A binder for this site has to solve a mixed chemical problem: greasy helical side chains lie among serines and acidic groups, which give up their water only at a cost unless a polar partner takes its place. The target is a winged helix-turn-helix transcriptional regulator from Streptomyces, possibly just one domain of it.

Target sequence: MGDKWSLPVLSSIDPDGARFAELRRNVDGISGRMLTATLRNLEQDGLVTRVVRPTAPPQVDYRLTSNGRALLSAIDCLAVRYADHYEGSPAVEPAIEPGVESEPDPTGP

Starting nanobody: QVQLVESGGGLVQPGRSLRLSCAASGYTIASKLMAWYRQAPGKQRELVASIASNGLTGYADSVKGRFTISRDNGKNTVYLQMNSLKPEDTAVYYCNVGYHNYWGQGTQVTVSS

Computed backbone of the complex, before any changes:
């Protein structure tokens, strides 16, 4: 379930939430279609929730769930604690998966 | 419109100190993983230091004990305090928003007798 946009999108969601347009601007290179699909996948995984505020017009915010915050914090901790093991050359981006499913990872750029 | 601007580099003698700054605009860094990388001529870019939103920090072994990453959320700025500089620290230093392909233009640090 983790595509290449999942971490950038998760990390762009401020504690107070984020709107679609803000996420689109903040995640370099993401298309609207890809952002929509990524947010749906993150919602399905229980990492993001969509909040509709009852304003005129209605405002939609995306927020991290408690699981989403915990996952991002754990990934940050790994990144911070194991920097020396990956120093020099990340020859292959690690396939760090929050779930139990595995997938082949095509070589990135 | 996310922009990162590094500054504070220069030419210094071994054993001296420099403080690098990375000012962010169009993006709030207070809740984000931020990092400093460096790239020496002919070498690959390498991670130097990182700081998580909760203040947890990490360092490459080559700089541990000499460099300190910090953040001023009020100025939307990340710093790298570099003490006891060595010639092998000579590189262009870049700041990066974690998990994103946002990089500054870099600031040159040259440590030479």
């Amino acid at each position: 379930m983790g595509d290449k946009w999942s971490l950038p999108v998760l990390s762009s969601i401020d504690p107070d939430g984020a709107r679609f347009a803000e996420l689109r601007r903040n995640v370099d290179g993401i298309s609207g279609r890809m952002l929509t699909a990524t947010l749906r996948n993150l919602e399905q995984d229980g990492l993001v929730t969509r909040v509709v505020r009852p304003t005129a017009p209605p405002q939609v915010d995306y927020r991290l769930t408690s699981n989403g915050r915990a996952l991002l914090s754990a990934i940050d901790c790994l990144a911070v604690r194991y920097a020396d093991h990956y120093e020099g050359s990340p020859a292959v981006e690690p396939a760090i998966e929050p779930g139990v499913e595995s997938e082949p990872d095509p070589t990135g750029p | 419109q996310v922009q990162l601007v590094e500054s504070g580099g220069g030419l210094v003698q071994p054993g001296r100190s420099l403080r690098l700054s990375c000012a962010a605009s169009g993006y709030t860094i207070a809740s984000k993983l931020m990092a400093w990388y460096r790239q020496a001529p002919g070498k690959q870019r390498e991670l130097v230091a990182s700081i998580a939103s909760n203040g947890l920090t990490g360092y490459a072994d080559s700089v541990k004990g000499r460099f300190t990453i910090s953040r001023d959320n009020g100025k939307n700025t990340v710093y790298l305090q570099m003490n006891s500089l060595k010639p092998e620290d000579t590189a262009v230093y870049y700041c990066n928003v974690g998990y994103h392909n946002y990089w500054g233009q870099g600031t040159q640090v040259t440590v030479s007798s």

Residues are numbered sequentially along each chain, not by an antibody scheme. Every structure and every change in binding here is computed, not measured. Each mutant is built on the current lead, initially the starting nanobody, and compared with it.

In the presence of Tyr99Thr, predicted binding appears greatly diminished. The binder's Tyr99, in CDR3, rests against target Leu7, Ser11, Ile75 and Asp76, and hydrogen-bonds to both the side chain and backbone of Asp76. The mutant yields no reliable pose. Threonine keeps a hydroxyl but probably lacks the ring's reach and breadth.

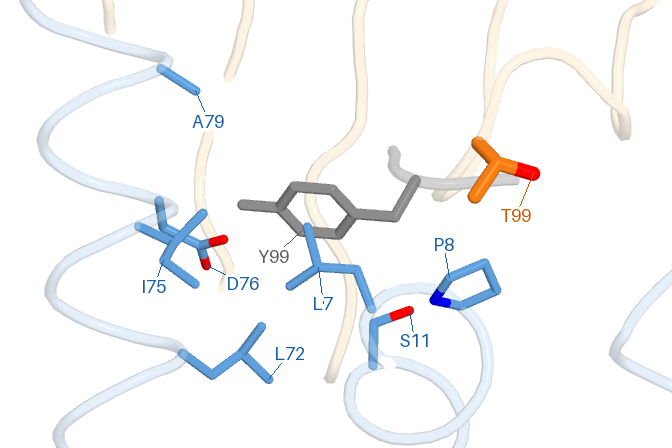
Tyr99Thr laid onto the earlier pose near target Leu7, Ile75 and Asp76, with the old side chain gray, the new one orange and target residues blue. The close-ups each come from a single predicted structure, whose polar contacts are dashed; the text counts only contacts that most of the models share.

Combining Ala52Val and Thr57Pro in CDR2 with Gly98Arg and Tyr102Phe in CDR3 badly hurts modelled binding. In the lead, Ala52 sits against target Asp76, while Thr57 and Gly98 graze Val80 and Ser11, respectively. The binder's Tyr102 hydrogen-bonds to the backbone of target Arg25, Asn26 and Asp28. Losing its hydroxyl could matter, as could crowding elsewhere, but no convincing complex emerges and no single replacement can be blamed.

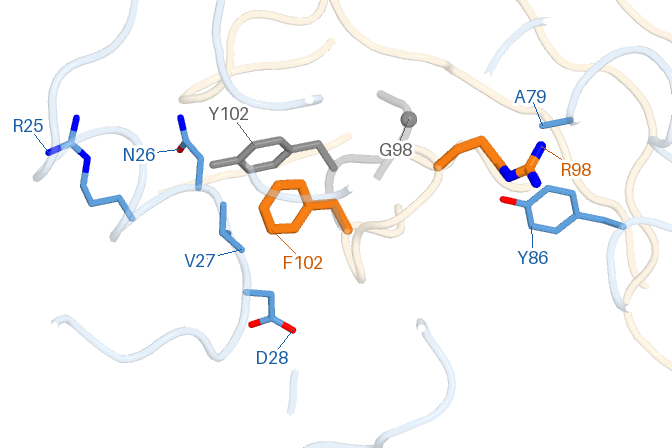
Tyr102Phe and Gly98Arg, with target Arg25, Asn26 and Asp28.

Relative to the current lead, Tyr27Thr, Ser53Tyr, Gly58Asp and Tyr99Lys together make the predicted interaction far weaker. The binder's Tyr27, in CDR1, leans on target Asn26, and its CDR2 residues Ser53 and Gly58 skim Asp76 and Val80. The mutant cannot be placed with confidence. Losing Tyr99 might be enough to explain this, though the other replacements cloud the case.

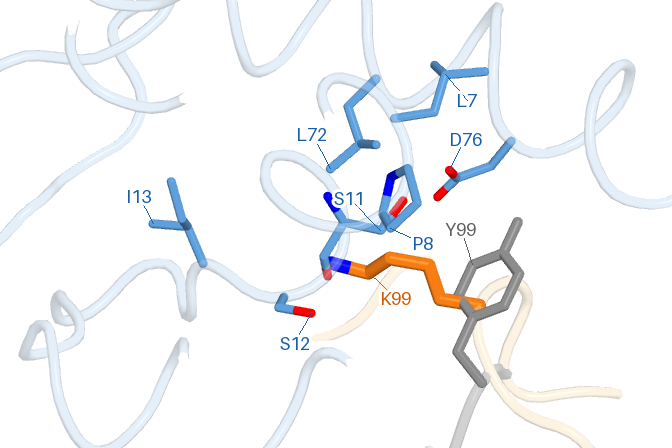
Tyr99Lys, with target Leu7, Ser11 and Asp76.

Think of His100Gln as a predicted upgrade to binding. Like histidine, glutamine at this CDR3 position hydrogen-bonds to target Ser11, Ser12 and the backbone of Pro8, though it gives up contact with Val27. No new bond explains the gain; perhaps the flexible amide meets the same partners more comfortably. This mutant becomes the current lead.

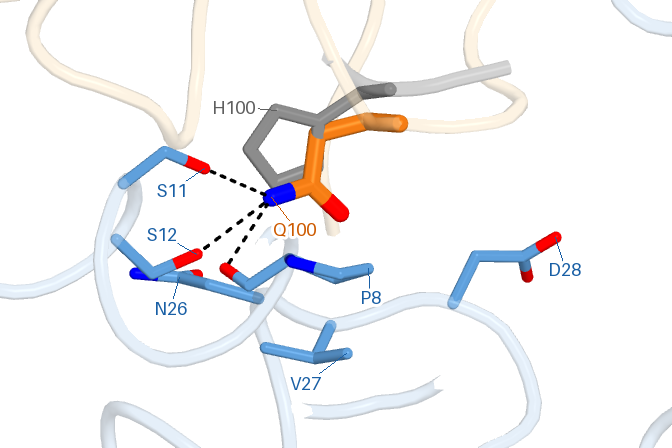
His100Gln, with target Pro8, Ser11 and Ser12.

With Tyr99Val, computed binding appears sharply reduced, and no dependable pose remains. Valine is hydrophobic, but it is short and has no side-chain group to bond with target Asp76. Alongside the threonine result, this suggests that the position needs size as well as suitable chemistry.

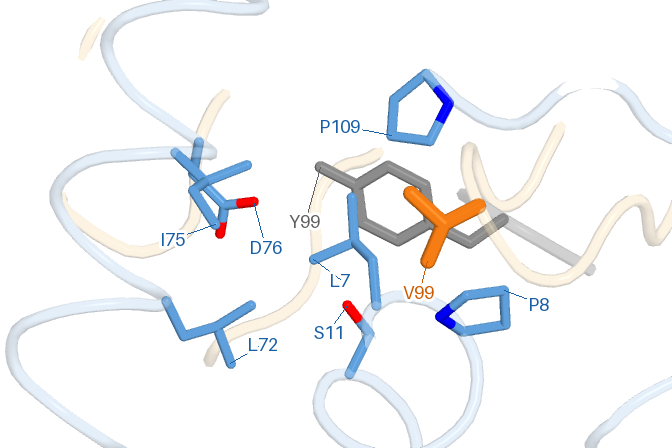
Tyr99Val, with target Leu7, Ile75 and Asp76.

The Gly58Phe change hurts predicted binding. The ring lies against target Val80, which glycine only brushed, and the backbone of binder Ser53 gains a hydrogen bond to target Asp76. However, binder Ser31 loses contact with target Pro15. Added bulk may disturb how the loops sit.

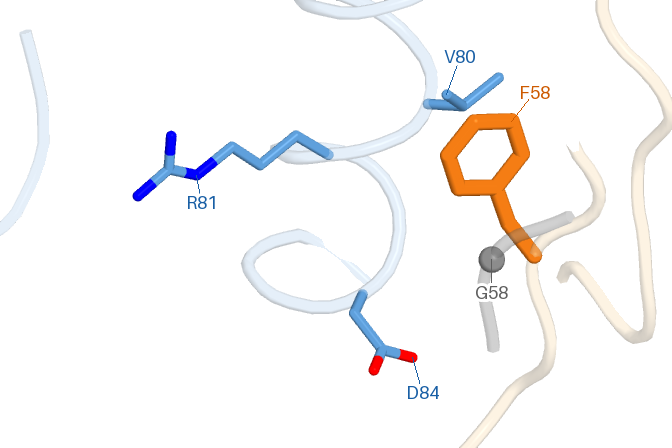
Gly58Phe, with target Val80, Arg81 and Asp84.

Against the current lead, Gln100Arg makes the modelled interaction much weaker. Glutamine's bonds to target Pro8, Ser11 and Ser12 give way to an unresolved pose. Arginine is a good hydrogen-bond donor, but is probably too long or too charged for a spot that accepts histidine and glutamine.

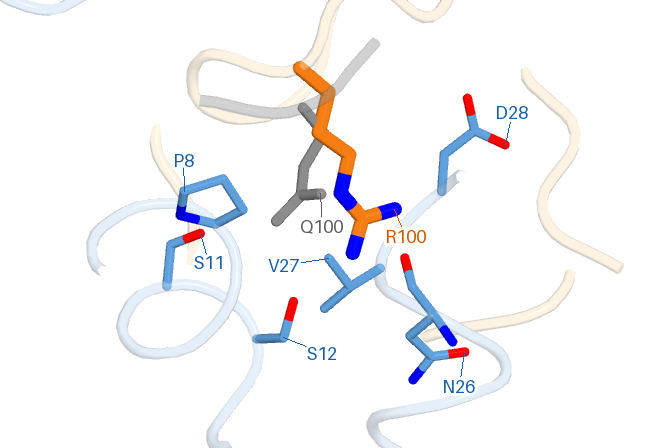
Gln100Arg laid onto the earlier pose near target Pro8, Ser11 and Ser12.

Count Gly58Tyr as a downgrade to expected binding. Tyrosine covers target Val80 and adds a hydrogen bond to Asp84, but the binder shifts. Its Ser53 again bonds to target Asp76, while its Ser31 leaves Pro15 and its Gln100 loses the bond to Ser11. Both aromatics at position 58 seem to buy local contact at the expense of contacts elsewhere.

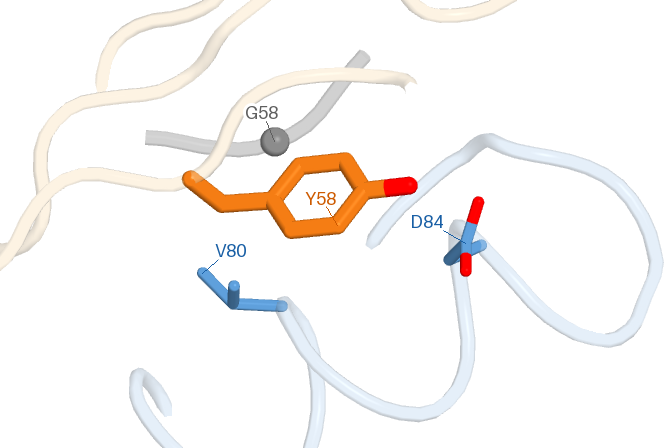
Gly58Tyr, with target Val80 and Asp84.

In the presence of Leu33Asp, predicted binding drops steeply. The binder's Leu33, in CDR1, only lightly touches target Asp76, Ala79 and Val80, yet the mutant finds no credible pose. A carboxylate is plausibly unwelcome between an acid and nonpolar side chains.

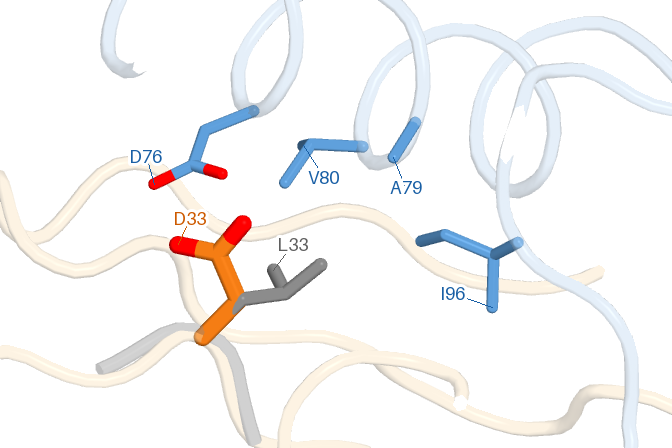
Leu33Asp laid onto the earlier pose near target Asp76, Ala79 and Val80.

The Leu33Pro change severely hurts computed binding, leaving the complex undefined. Proline adds no charge, but it restricts the backbone and removes an amide hydrogen. Both results suggest that leucine supports the local shape more than its light target contacts reveal.

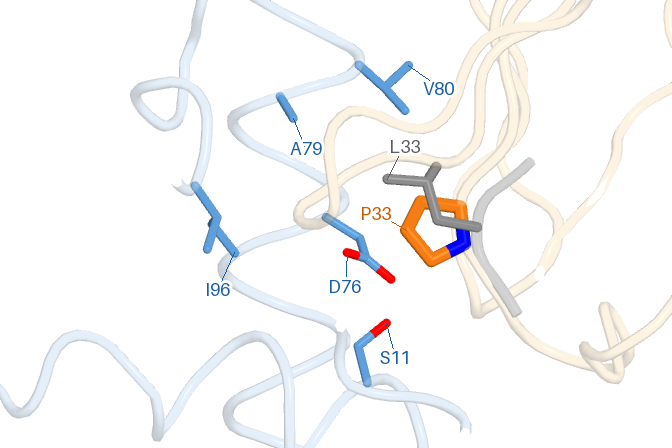
Leu33Pro, with target Asp76, Ala79 and Val80.

Relative to the current lead, Gly26Leu makes the predicted interaction neither stronger nor weaker. Either residue at this CDR1 position merely grazes target Asn26. Elsewhere, the backbone of binder Tyr59 gains a bond to target Asp84, binder Tyr102 loses its bond to Asp28, and binder Asp61 nears the like-charged Glu87. These changes may cancel, and glycine stays.

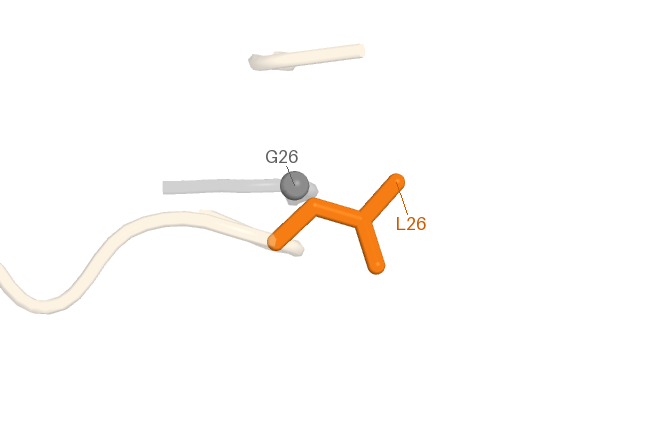
Gly26Leu, with no target residue close enough to draw.

Think of Ser50Asn as an upgrade to modelled binding. Serine in this CDR2 position hardly reaches target Ala79 and Val80, whereas asparagine hydrogen-bonds to the Ala79 backbone and nestles against Val80. The pose adjusts, with the backbone of binder Tyr59 bonding to target Asp84 and binder Leu56 easing off Cys77. The amide seems just long enough to engage the helix, and Asn50 joins Gln100 in the current lead.

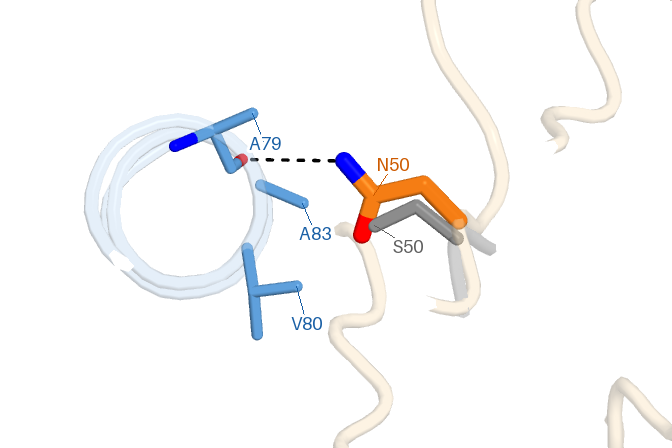
Ser50Asn, with target Ala79, Val80 and Ala83.

With Tyr27Met, predicted binding appears diminished. Methionine lies against target Asn26 just as tyrosine does, so the contacts do not explain the loss.

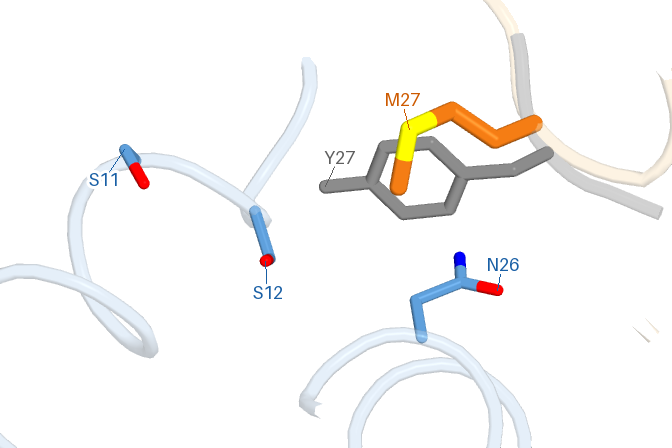
Tyr27Met, with target Ser11, Ser12 and Asn26.

Making Tyr27Phe, Leu33Ile, Asn50Ser and Tyr102Asn together hurts expected binding. The binder's Phe27 scarcely meets target Asn26, Ile33 keeps Asp76 but loses Ala79, and Ser50 forfeits the bond to the Ala79 backbone. Its Asn102 touches target Asp28 without tyrosine's backbone bonds to Arg25 and Asn26. The pose moves, trading other contacts too. Undoing Asn50 probably contributes, but its share cannot be separated.

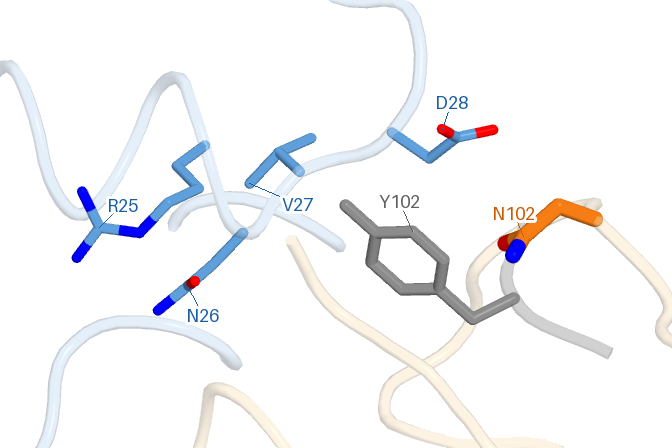
Tyr102Asn, with target Arg25, Asn26 and Asp28.

Compared with the current lead, Asn50Phe makes the computed interaction far weaker. The ring contacts target Cys77 and Val80 but cannot supply asparagine's bond to Ala79. The binder shifts, gaining contact around Val80 while its Tyr59 and Tyr102 lose bonds to target Asp84 and Arg25, respectively. A large nonpolar group apparently fits here only by displacing the binder.

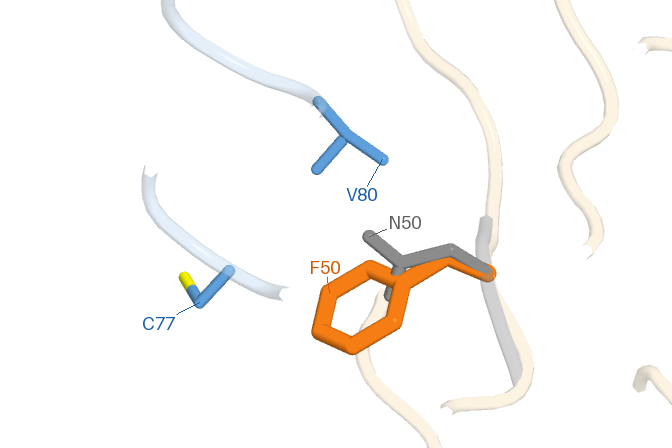
Asn50Phe near target Cys77 and Val80, with the old binder laid onto the new pose.

Regard the set Lys32Asn, Ser53His, Thr57Ile and Tyr99Met as a major predicted downgrade, with no trustworthy pose. It removes the salt bridge from binder Lys32, in CDR1, to target Asp14, along with the ring and hydroxyl of Tyr99. The binder's Ser53 and Thr57 had only glancing contacts, so the other losses are likelier causes, though none is isolated.

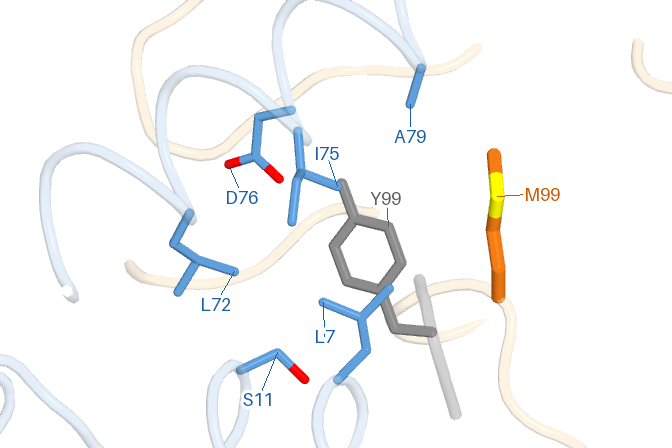
Tyr99Met laid onto the earlier pose near target Leu7, Ile75 and Asp76.

In the presence of Leu56Trp, modelled binding appears diminished. Leucine in this CDR2 position skims target Cys77 and Val80; tryptophan presses on Cys77, and in the shifted pose binder Lys64 forms a salt bridge with target Asp84. These apparent gains leave the decline unexplained.

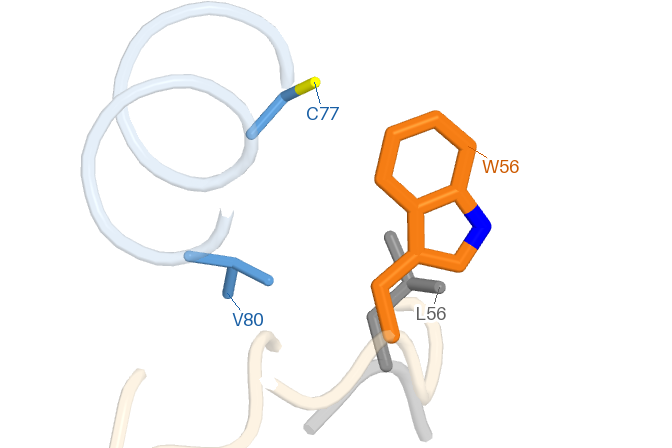
Leu56Trp, with target Cys77 and Val80.

The Ser31Tyr change is neutral for predicted binding. In CDR1, tyrosine keeps serine's contact with target Pro15 but drops its hydrogen bond to Asp14. The broader ring may offset that loss, and the lead stays unchanged.

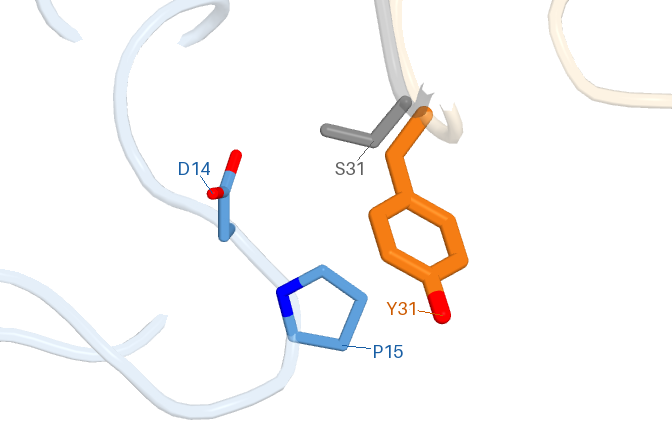
Ser31Tyr, with target Asp14 and Pro15.

Relative to the current lead, Tyr27Met, Ser31Tyr, Tyr59Thr and Tyr102Lys together make the predicted interaction stronger. The binder's Met27 has no lasting target contact, Tyr31 lies across target Asp14 and Pro15, and Thr59 in CDR2 retains the backbone bond to Asp84. Its Lys102 keeps the bond to the target's Asn26 backbone but leaves Arg25 and Asp28. Binder Lys32 gains a bond to the target's Ser11 backbone, while Gln100 releases Pro8. Alone, Tyr27Met was unfavorable and Ser31Tyr neutral, so the gain may come from the other replacements or from the combination. All four are kept.

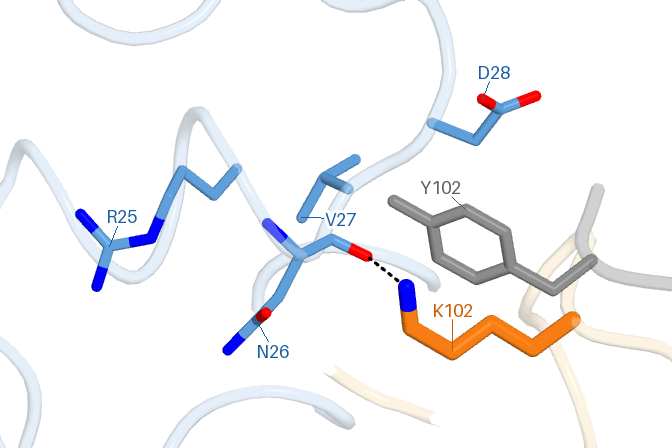
Tyr102Lys, with target Arg25, Asn26 and Asp28.

This mutant is the best design overall, carrying Tyr27Met, Ser31Tyr, Ser50Asn, Tyr59Thr, His100Gln and Tyr102Lys. Its predicted binding is far better than the starting nanobody's, and its modelled interface is moderately confident.

Final sequence: QVQLVESGGGLVQPGRSLRLSCAASGMTIAYKLMAWYRQAPGKQRELVANIASNGLTGTADSVKGRFTISRDNGKNTVYLQMNSLKPEDTAVYYCNVGYQNKWGQGTQVTVSS

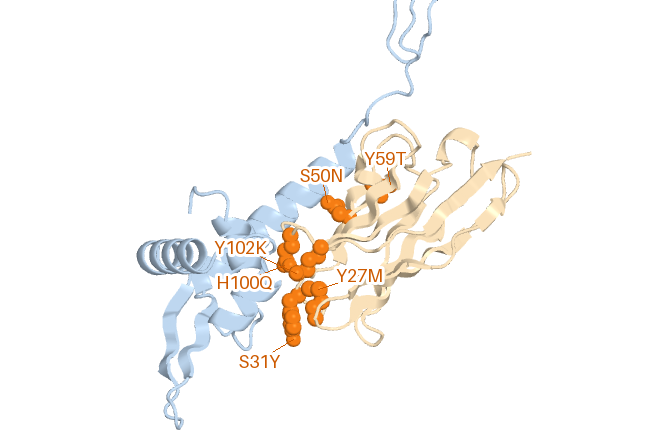
The final complex, with the target pale blue, the binder pale orange and side chains that differ from the start as orange spheres.

For this target, the predictions favor tyrosine at binder position 99, spanning target Leu7, Leu72 and Ile75 while bonding to Asp76. They favor neutral amides at binder positions 100 and 50: glutamine for target Ser11 and Ser12, and asparagine for the Ala79 backbone. Leucine suits binder position 33. The best design also uses Lys32 against target Asp14, Lys102 at Asn26, and framework contacts along Tyr82 to Tyr86, though these were not tested singly. The predictions argue against short side chains at binder position 99, arginine at 100, aspartate or proline at 33, and aromatic bulk at 50, 56 or 58, where added contact comes with weaker computed binding.